The starting design was an 88-residue helical minibinder, modelled with its fifth helix lying across the helices and nearby loops of a GatB/YqeY domain-containing protein from Candidatus Collierbacteria. All structures and binding outcomes here are computational predictions, and none has been measured.

Target: MVSAQKSGDSRLLGALRLIVSELSYAQVDHKDGELPDEDVVRVLFKEAKKRKESMDIYEKAGALDRVEQERYELGIITRYLPEMMAEKDVEVEVDKVAAETGLVGGRLMGAVMGRLKGKAEGAVINKIVNEKYKG

Starting design: SLDEEAERIIRGMSPRGLEALAPGAPRLPPDIAEELREVIAELREAIDEDDRERRARQARRIREILERMPDPQQRRIFILRVAIAILQ

Predicted structure:
């Protein structure tokens, strides 16, 4: 059995190297020096989403060791992401966009998702729009 | 905590890692950015001289600078960039 200290160091380094690799790849497409912080956050959100999707797949398959590995990596990535908006705060923004635009249904959903990109989960936005602003 | 983790990471930083920190400073208020540059220069000297006490002191100063950053997201990304610099 690998000791918790040694195992933790190895897993942390692996997660950070994953992040480095993905940021290095994104840097290739960015010609004006160091990636802006918003682009770094965008890469981190993408990687976090991949981990969440993999966890769902592995959980349904009963591959609990793989779920735990994905959860660990997700935890490291999440340290560097902004806190996601609470559903209450998302509802405030959906109401605001609806009042500003007059949109409903899918068009409202698209507008809110664009406005709250990186700050709110799409499922939360979808829930609120379907509950209050069904087109 | 992230601030304590940042201090530990910075304390173990290599000279190559220090070079990566300087480009990250432009997003900081000018007085904080200048202070950070000074601390990084002192930390580099401490690393070159293998002076563990000076390394610890300068790492602590960087943590104190991080506590003064007005934007929590700016602080989180700065810490990530520090961690990345250590790996290289």
């Amino acid at each position: 059995m690998v000791s918790a200290q040694k195992s933790g160091d190895s897993r942390l380094l692996g997660a950070l190297r994953l992040i480095v690799s993905e940021l290095s790849y994104a840097q290739v497409d960015h010609k004006d020096g160091e990636l802006p912080d918003e682009d770094v956050v965008r890469v981190l959100f993408k990687e976090a989403k991949k981990r969440k999707e993999s966890m769902d797949i592995y959980e349904k398959a009963g591959a609990l060791d793989r779920v735990e590995q994905e959860r660990y990596e997700l935890g490291i990535i999440t340290r560097y992401l902004p806190e996601m908006m609470a559903e209450k705060d998302v509802e405030v923004e959906v109401d605001k966009v609806a009042a500003e635009t007059g949109l409903v249904g899918g068009r409202l959903m698209g507008a809110v998702m664009g406005r709250l990109k990186g700050k709110a989960e799409g499922a939360v936005i979808n829930k609120i729009v379907n509950e209050k602003y069904k087109g | 905590s992230l601030d304590e983790e940042a201090e530990r990471i910075i304390r173990g930083m290599s000279p190559r890692g220090l070079e990566a920190l300087a480009p990250g400073a432009p997003r900081l208020p000018p007085d904080i950015a200048e202070e950070l540059r000074e601390v990084i220069a002192e930390l580099r000297e401490a690393i070159d001289e293998d002076d563990r006490e000076r390394r610890a002191r300068q790492a602590r100063r960087i943590r104190e600078i991080l506590e003064r950053m007005p934007d929590p997201q700016q602080r989180r990304i700065f810490i990530l960039r520090v961690a990345i610099a250590i790996l290289q």

Along helix 5, the binder's Ile77, Leu80, Ala83, Ile84 and Leu87 covered a largely hydrophobic surface that included target Leu16, Ile19, Val20, Val40, Val41 and Leu44. On the same helix, Gln73, Arg76 and Arg81 hydrogen-bonded to the target backbone. Helix 1 brought Leu2 and Glu5 to target Tyr80 and Arg79, while helix 2 contributed Arg27. Each variant was made from the best design so far, called the incumbent, and compared with it.

The first variant was Arg76→Met + Arg81→His, both in helix 5. Arg76 had rested against target Tyr80 and Leu81 and hydrogen-bonded to the latter's backbone. Arg81 had formed salt bridges with target Glu34 and Asp37 and a hydrogen bond to the backbone of target Leu35. The result was a large predicted loss, with no reliable placement of the binder. Methionine cannot donate a side-chain hydrogen bond, and histidine is short and mostly neutral, so either edit could have removed a polar anchor.

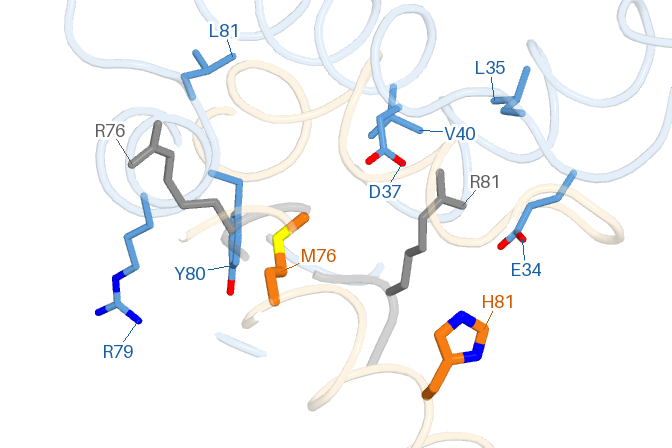
Arg76→Met + Arg81→His laid onto the earlier design's pose near target Glu34, Asp37, Tyr80 and Leu81, with old side chains in gray, new ones in orange and target residues in blue. Here and below, any dashes link polar atoms that lie close in one sampled model; only those that persist from model to model count as bonds in the text.

Arg27→His replaced the helix 2 residue that formed a salt bridge with target Glu38. This was predicted to improve binding, and the variant became the incumbent. His27 lay against target Asp37, and the binder's Leu87 picked up target Val20. The salt bridge was evidently dispensable in the model, and a more compact side chain may have let the binder settle better.

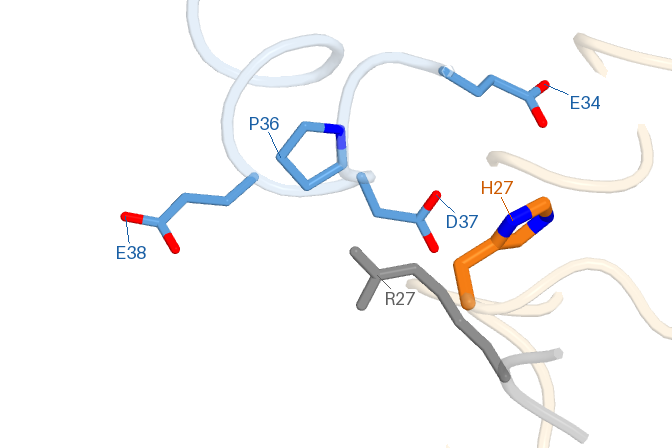
Arg27→His beside target Glu34, Pro36, Asp37 and Glu38.

Pro23→Arg + Arg76→Lys paired a helix 2 position that had no lasting contact with the arginine lying against target Tyr80, Leu81 and Pro82. The predicted effect was positive, and both edits were carried forward. Arg23 stayed clear of the target, while Lys76 touched target Tyr80 and hydrogen-bonded to the backbone of target Leu81. The binder's Gln73 regained its bond to the target Tyr80 backbone and reached target Pro82, although Leu87 lost some contacts. Lysine may have fitted this loop well, or removing proline may have eased helix 2; the two effects could not be separated.

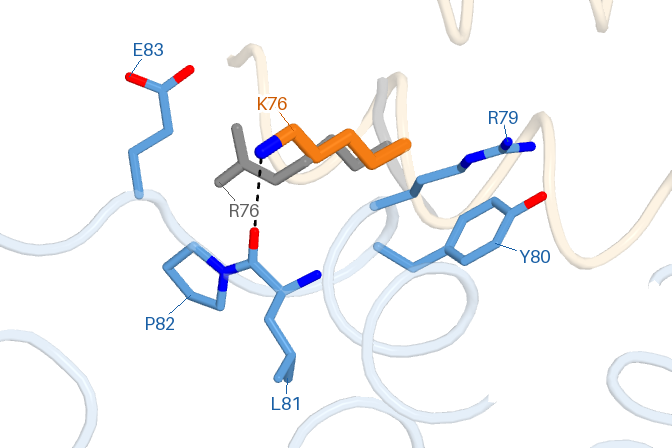
Arg76→Lys beside target Tyr80, Leu81 and Pro82.

Gly24→Gln added a side chain at a helix 2 position that had made no consistent contact. By the model, this variant was less likely to bind. Gln24 did hydrogen-bond to target Glu34, and the binder's Gln88 left target Val20, but the contacts did not clearly explain the loss.

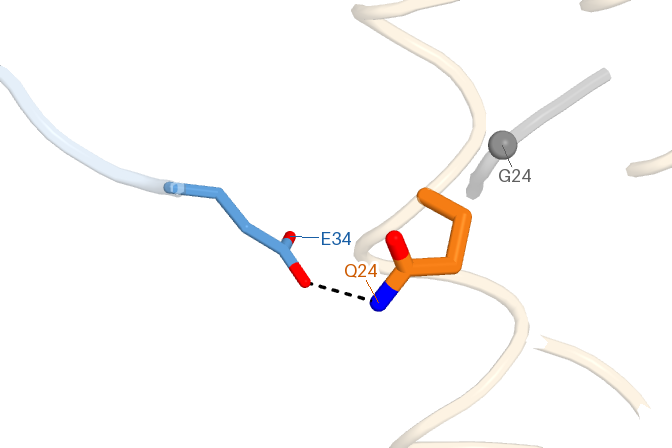
Gly24→Gln near target Glu34.

Ile77→Thr altered the helix 5 residue seated against target Asp37, Val40 and Val41. The edit was predicted to impair binding. Thr77 still reached target Asp37 and Val40 but no longer Val41. Threonine is branched like isoleucine but smaller and more polar, so it probably covered the valines less well.

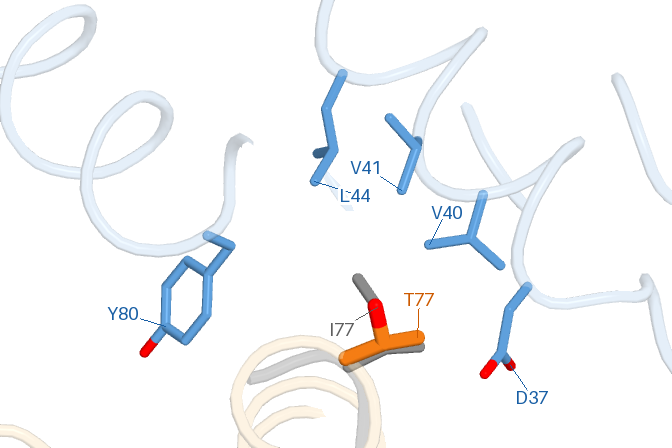
Ile77→Thr against target Asp37, Val40 and Val41.

Leu87→Met changed the end of helix 5, where leucine touched target Leu13 and Leu16. It was predicted to be tolerated, and the incumbent stayed. Met87 kept those contacts and added target Arg17, while the binder's Gln88 lost target Val20. A flexible hydrophobic side chain apparently served as well as leucine here.

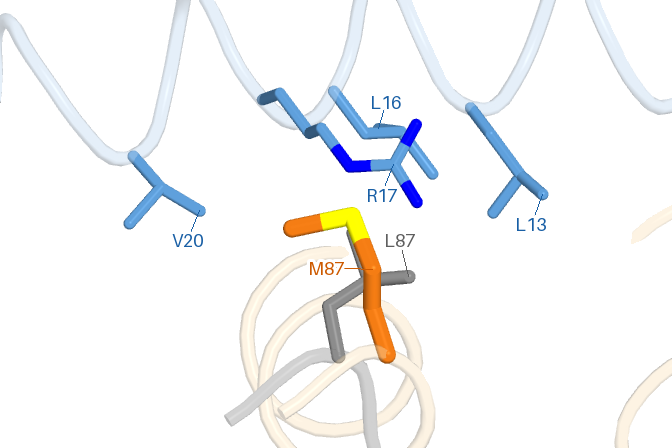
Leu87→Met near target Leu13, Leu16 and Arg17.

Gln73→Phe replaced a helix 5 residue that touched target Val41 and Pro82 and hydrogen-bonded to the backbone of target Tyr80. A large predicted loss followed, and the model could not settle on a bound arrangement. The phenyl ring cannot make glutamine's hydrogen bond and may also have been too bulky. As a lone edit, it showed how sensitive the prediction was to this position.

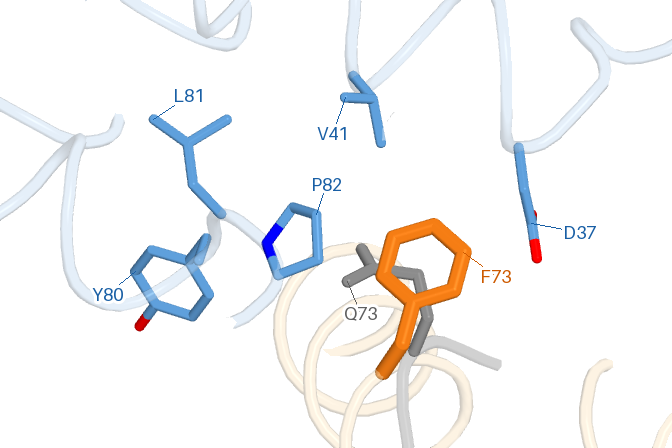
Gln73→Phe near target Val41, Tyr80 and Pro82.

Gln73→Tyr + Gln74→Asn changed the same residue along with its neighbour, which only grazed target Asp37. The predicted effect was strongly negative. Tyr73 lay against target Asp37, Val41 and Pro82 but made no bond to the target Tyr80 backbone, and Asn74 remained marginal. Given the phenylalanine result, position 73 was the likelier cause, with ring contacts apparently a poor substitute for the hydrogen bond.

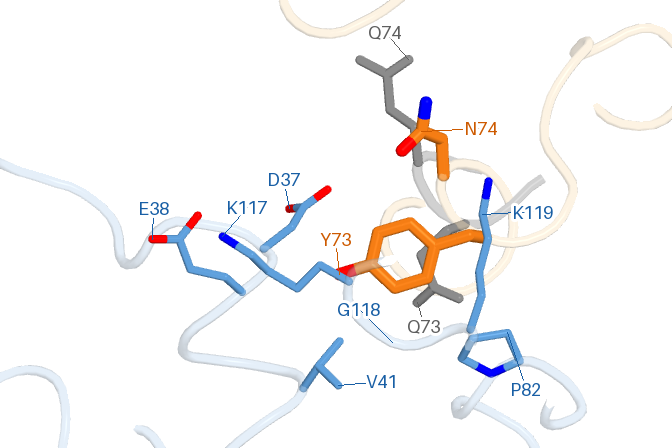
Gln73→Tyr + Gln74→Asn near target Asp37, Val41 and Pro82.

Gln73→Ile + Lys76→Met exchanged the binder's hydrogen-bond donors to the backbone of target Tyr80 and Leu81. This variant was far less likely to bind, by the model, which found no dependable docking for it. Neither new side chain can donate to a backbone carbonyl, a plausible reason for the loss, though each edit's share was unknown.

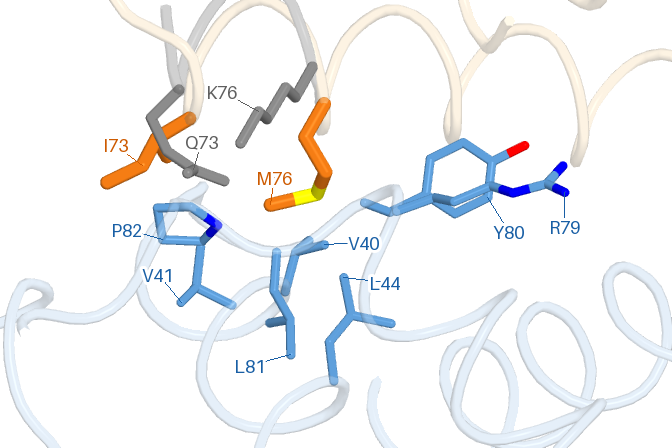
Gln73→Ile + Lys76→Met near target Val41, Tyr80, Leu81 and Pro82.

In Lys76→Leu + Arg81→Gln, the old lysine had bonded to the target Leu81 backbone, and the old arginine had engaged target Glu34, Leu35 and Asp37. The pair was predicted to be highly damaging, leaving the binder's position uncertain. Leucine offers no side-chain donor, and glutamine has no charge to pair with the acids. As in the first variant, both positions changed together, so neither could be blamed alone.

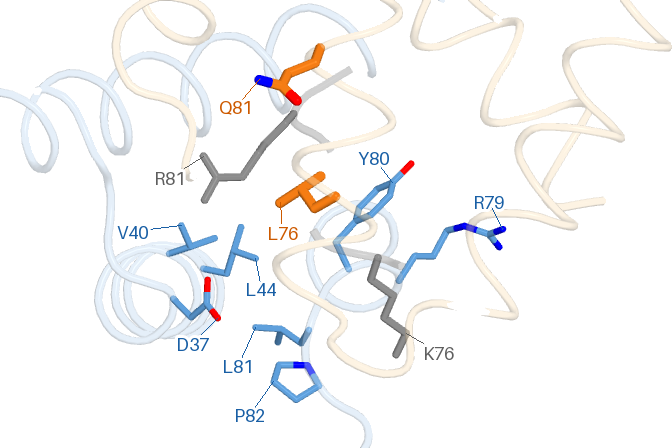
Lys76→Leu + Arg81→Gln near target Asp37, Tyr80 and Leu81.

Leu80→Pro + Ile84→Met edited the middle of the hydrophobic face of helix 5. Leu80 had nestled against target Ile19, Leu44 and Tyr80, and Ile84 against target Val20. Binding was predicted to be severely impaired, and no trustworthy complex emerged. Proline both shrinks the side chain and disrupts helical hydrogen bonding, making it the stronger suspect, but Met84 was not tested alone.

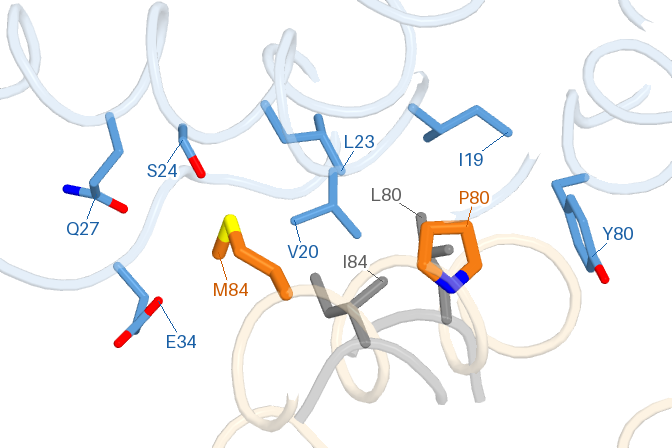
Leu80→Pro + Ile84→Met near target Ile19, Val20 and Tyr80.

Glu5→Leu replaced the helix 1 residue that formed a salt bridge with target Arg79. Predicted binding was essentially unchanged, and the edit was not kept. Leu5 lay against target Leu16 and Tyr80, while the binder's Leu2 left that tyrosine. The binder's Asp3 gained a hydrogen bond to it, and Arg8 formed a salt bridge with target Asp9. Helix 1 seemed to have traded one set of contacts for another of similar worth.

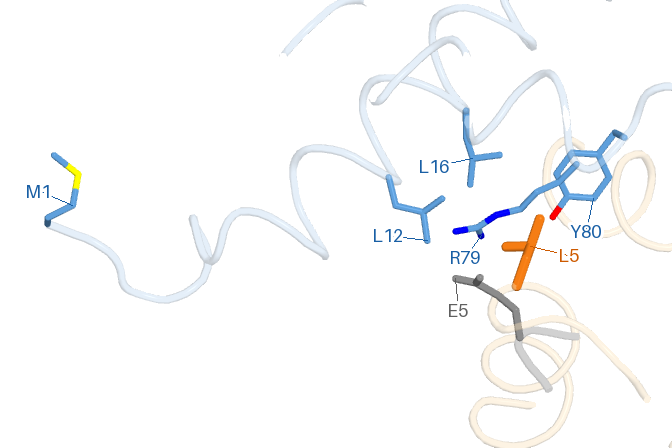
Glu5→Leu near target Leu16, Arg79 and Tyr80.

Glu5→Asn + Leu80→Ala altered the partner of target Arg79 and the leucine set among target Ile19, Leu44 and Tyr80. The predicted loss was large, and the model gave no credible binding mode. Since Glu5 had already proved replaceable by leucine, the gap left by Ala80 was the more probable cause. Alanine favors helices, which suggests that position 80 needed hydrophobic bulk as well as an intact helix.

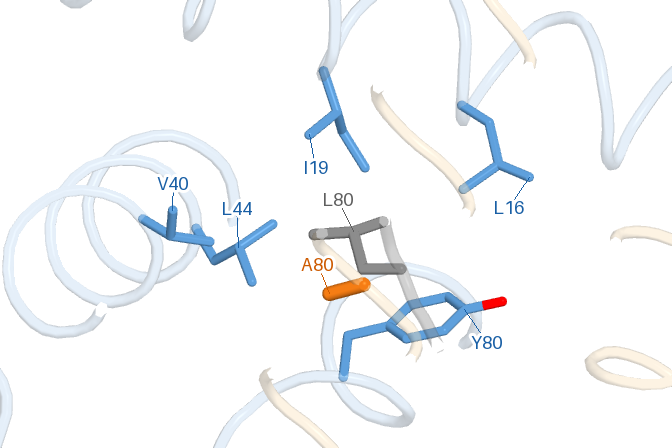
Leu80→Ala near target Ile19, Leu44 and Tyr80.

Ala20→Arg placed a long, charged side chain at a helix 2 position with no regular target contact. The predicted effect was neutral, so the incumbent stood. Arg20 did not engage the target either, which probably explains the indifference. Elsewhere, the binder's His27 gained contacts with target Glu34 and Pro36, and Glu5 lost its salt bridge.

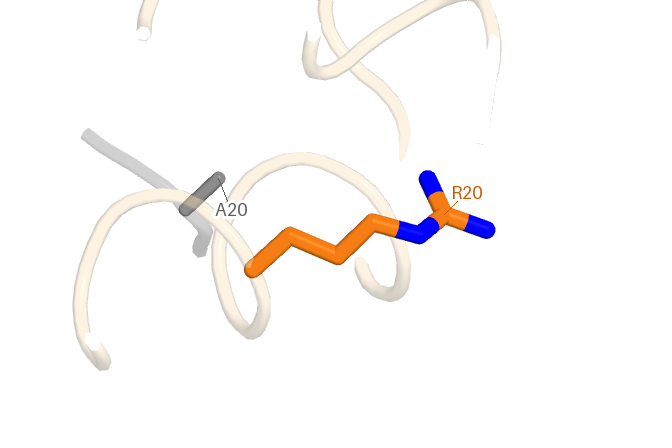
Ala20→Arg, with no target residue close enough to be drawn.

Asp3→Leu + Ala83→Gln changed residues in helices 1 and 5, neither of which consistently touched the target in the incumbent. The combination was predicted to be advantageous and became the new incumbent. Leu3 remained out of contact, while Gln83 hydrogen-bonded to target Tyr80, and the binder's Leu80 lost touch with target Leu44. Glutamine's reach and polar tip may have helped, but an indirect contribution from Leu3 could not be excluded.

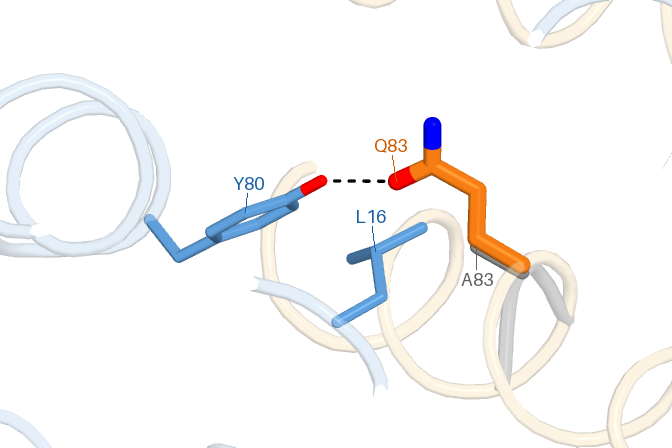
Ala83→Gln near target Leu16 and Tyr80.

Lys76→Arg + Ile86→Ala restored the original residue where lysine bonded to the target Leu81 backbone, and trimmed a helix 5 isoleucine with no persistent contact. There was no clear predicted gain or loss, and neither edit was kept. Arg76 rested on target Tyr80 and Leu81 without that bond, and Ala86 made no contact. The binder's Gln83 lost its hydrogen bond, while Arg23 and His27 engaged target Glu34, perhaps in compensation. Either basic residue appeared workable at position 76.

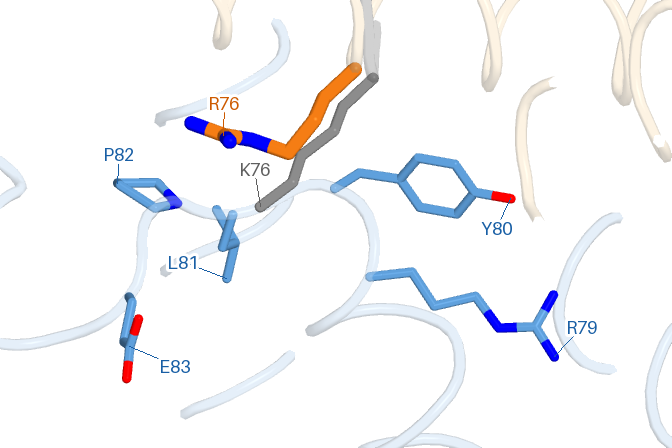
Lys76→Arg beside target Tyr80, Leu81 and Pro82.

Ile79→Val + Ile86→Ala shortened two helix 5 residues that had no stable hold on the target. The pair was predicted to be tolerated but was not adopted. Val79 touched target Tyr80, and Ala86 again stayed clear. The binder's Arg81 lost its salt bridge to target Glu34 as Arg23 gained one, hinting that this acid could accept a partner from either helix.

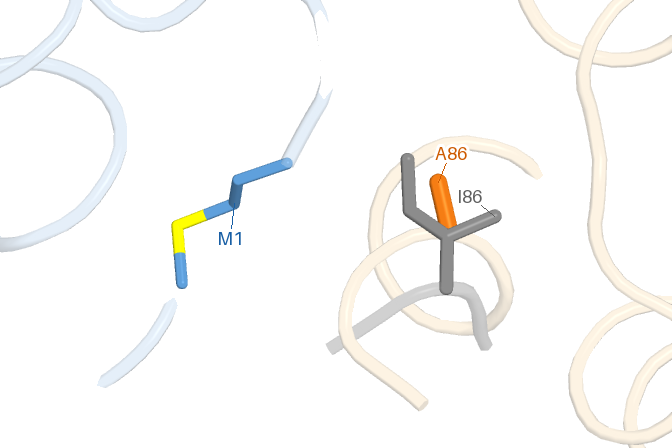
Ile86→Ala near target Met1.

Leu2→Pro + Glu5→Gln changed the helix 1 residues that touched target Arg79 and Tyr80, including the salt bridge to that arginine. By the model, binding became less likely. Pro2 made no lasting contact, and Gln5 only brushed target Leu12. Earlier variants had given up the salt bridge without predicted harm, so the likelier problem was that helix 1 lost both holds with little to replace them.

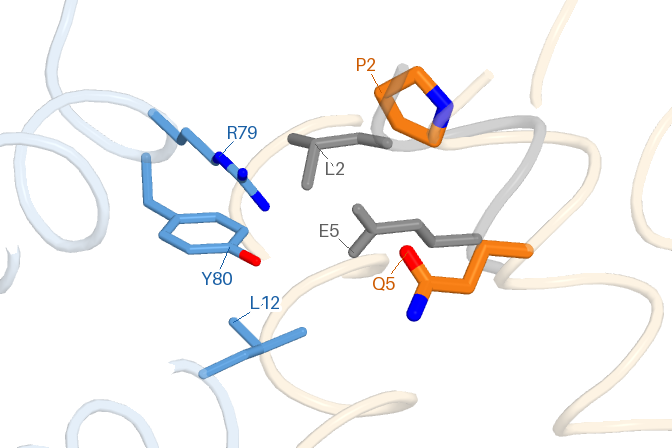
Leu2→Pro + Glu5→Gln near target Leu12, Arg79 and Tyr80.

Leu87→Ile changed the branching of the residue against target Leu13 and Leu16. The predicted effect was negligible, and leucine stayed. Like methionine, Ile87 kept those contacts and added target Arg17, suggesting that this spot accepted several hydrophobic shapes.

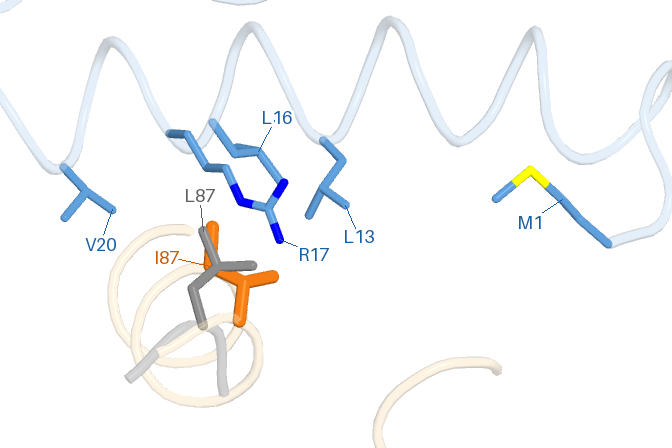
Leu87→Ile near target Leu13, Leu16 and Arg17.

The best design overall carried Asp3→Leu + Pro23→Arg + Arg27→His + Arg76→Lys + Ala83→Gln. It showed a large predicted gain over the starting design, and its interface was modelled with confidence. Only Arg27→His had been tested alone, and His27 had no firm target contact in this complex, so the contacts explained the gain only in part.

Final design: SLLEEAERIIRGMSPRGLEALARGAPHLPPDIAEELREVIAELREAIDEDDRERRARQARRIREILERMPDPQQRKIFILRVQIAILQ

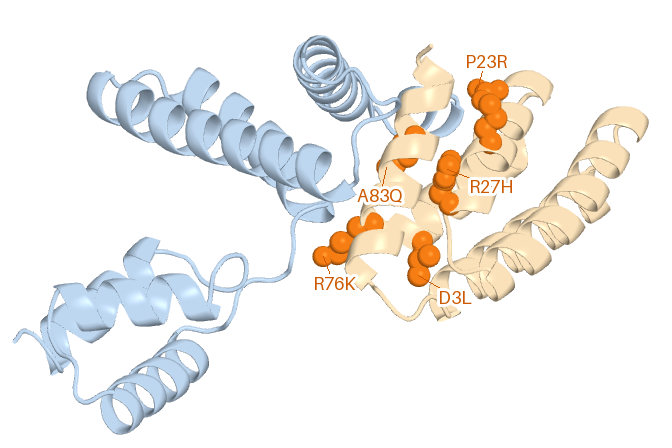
The whole final complex, with the target in pale blue, the binder in pale orange and the side chains that differ from the start as orange spheres.

Against this target, the predictions favor an unbroken helix with a hydrophobic face held by polar anchors. On the binder, that means Ile77 over target Val40 and Val41, Leu80 against target Ile19 and Tyr80, and Ile84 on target Val20, with leucine, methionine or isoleucine at position 87 beside target Leu13 and Leu16. The favored anchors are Gln73 and a lysine or arginine at position 76, facing the backbone of target Tyr80 and Leu81, and Arg81, facing target Glu34 and Asp37. Evidence for binder positions 76, 80 and 81 comes only from paired edits, and Ile84 was changed only alongside a proline. Gln83 offers a further hydrogen bond to target Tyr80, and helix 1 appears to need some purchase near that tyrosine, whether charged or hydrophobic. Histidine is preferred to arginine at binder position 27. The predictions argue against glutamine at binder position 24, aromatic or aliphatic replacements for the polar anchors, a neutral residue at 81, and smaller, more polar or helix-breaking residues at 77 and 80.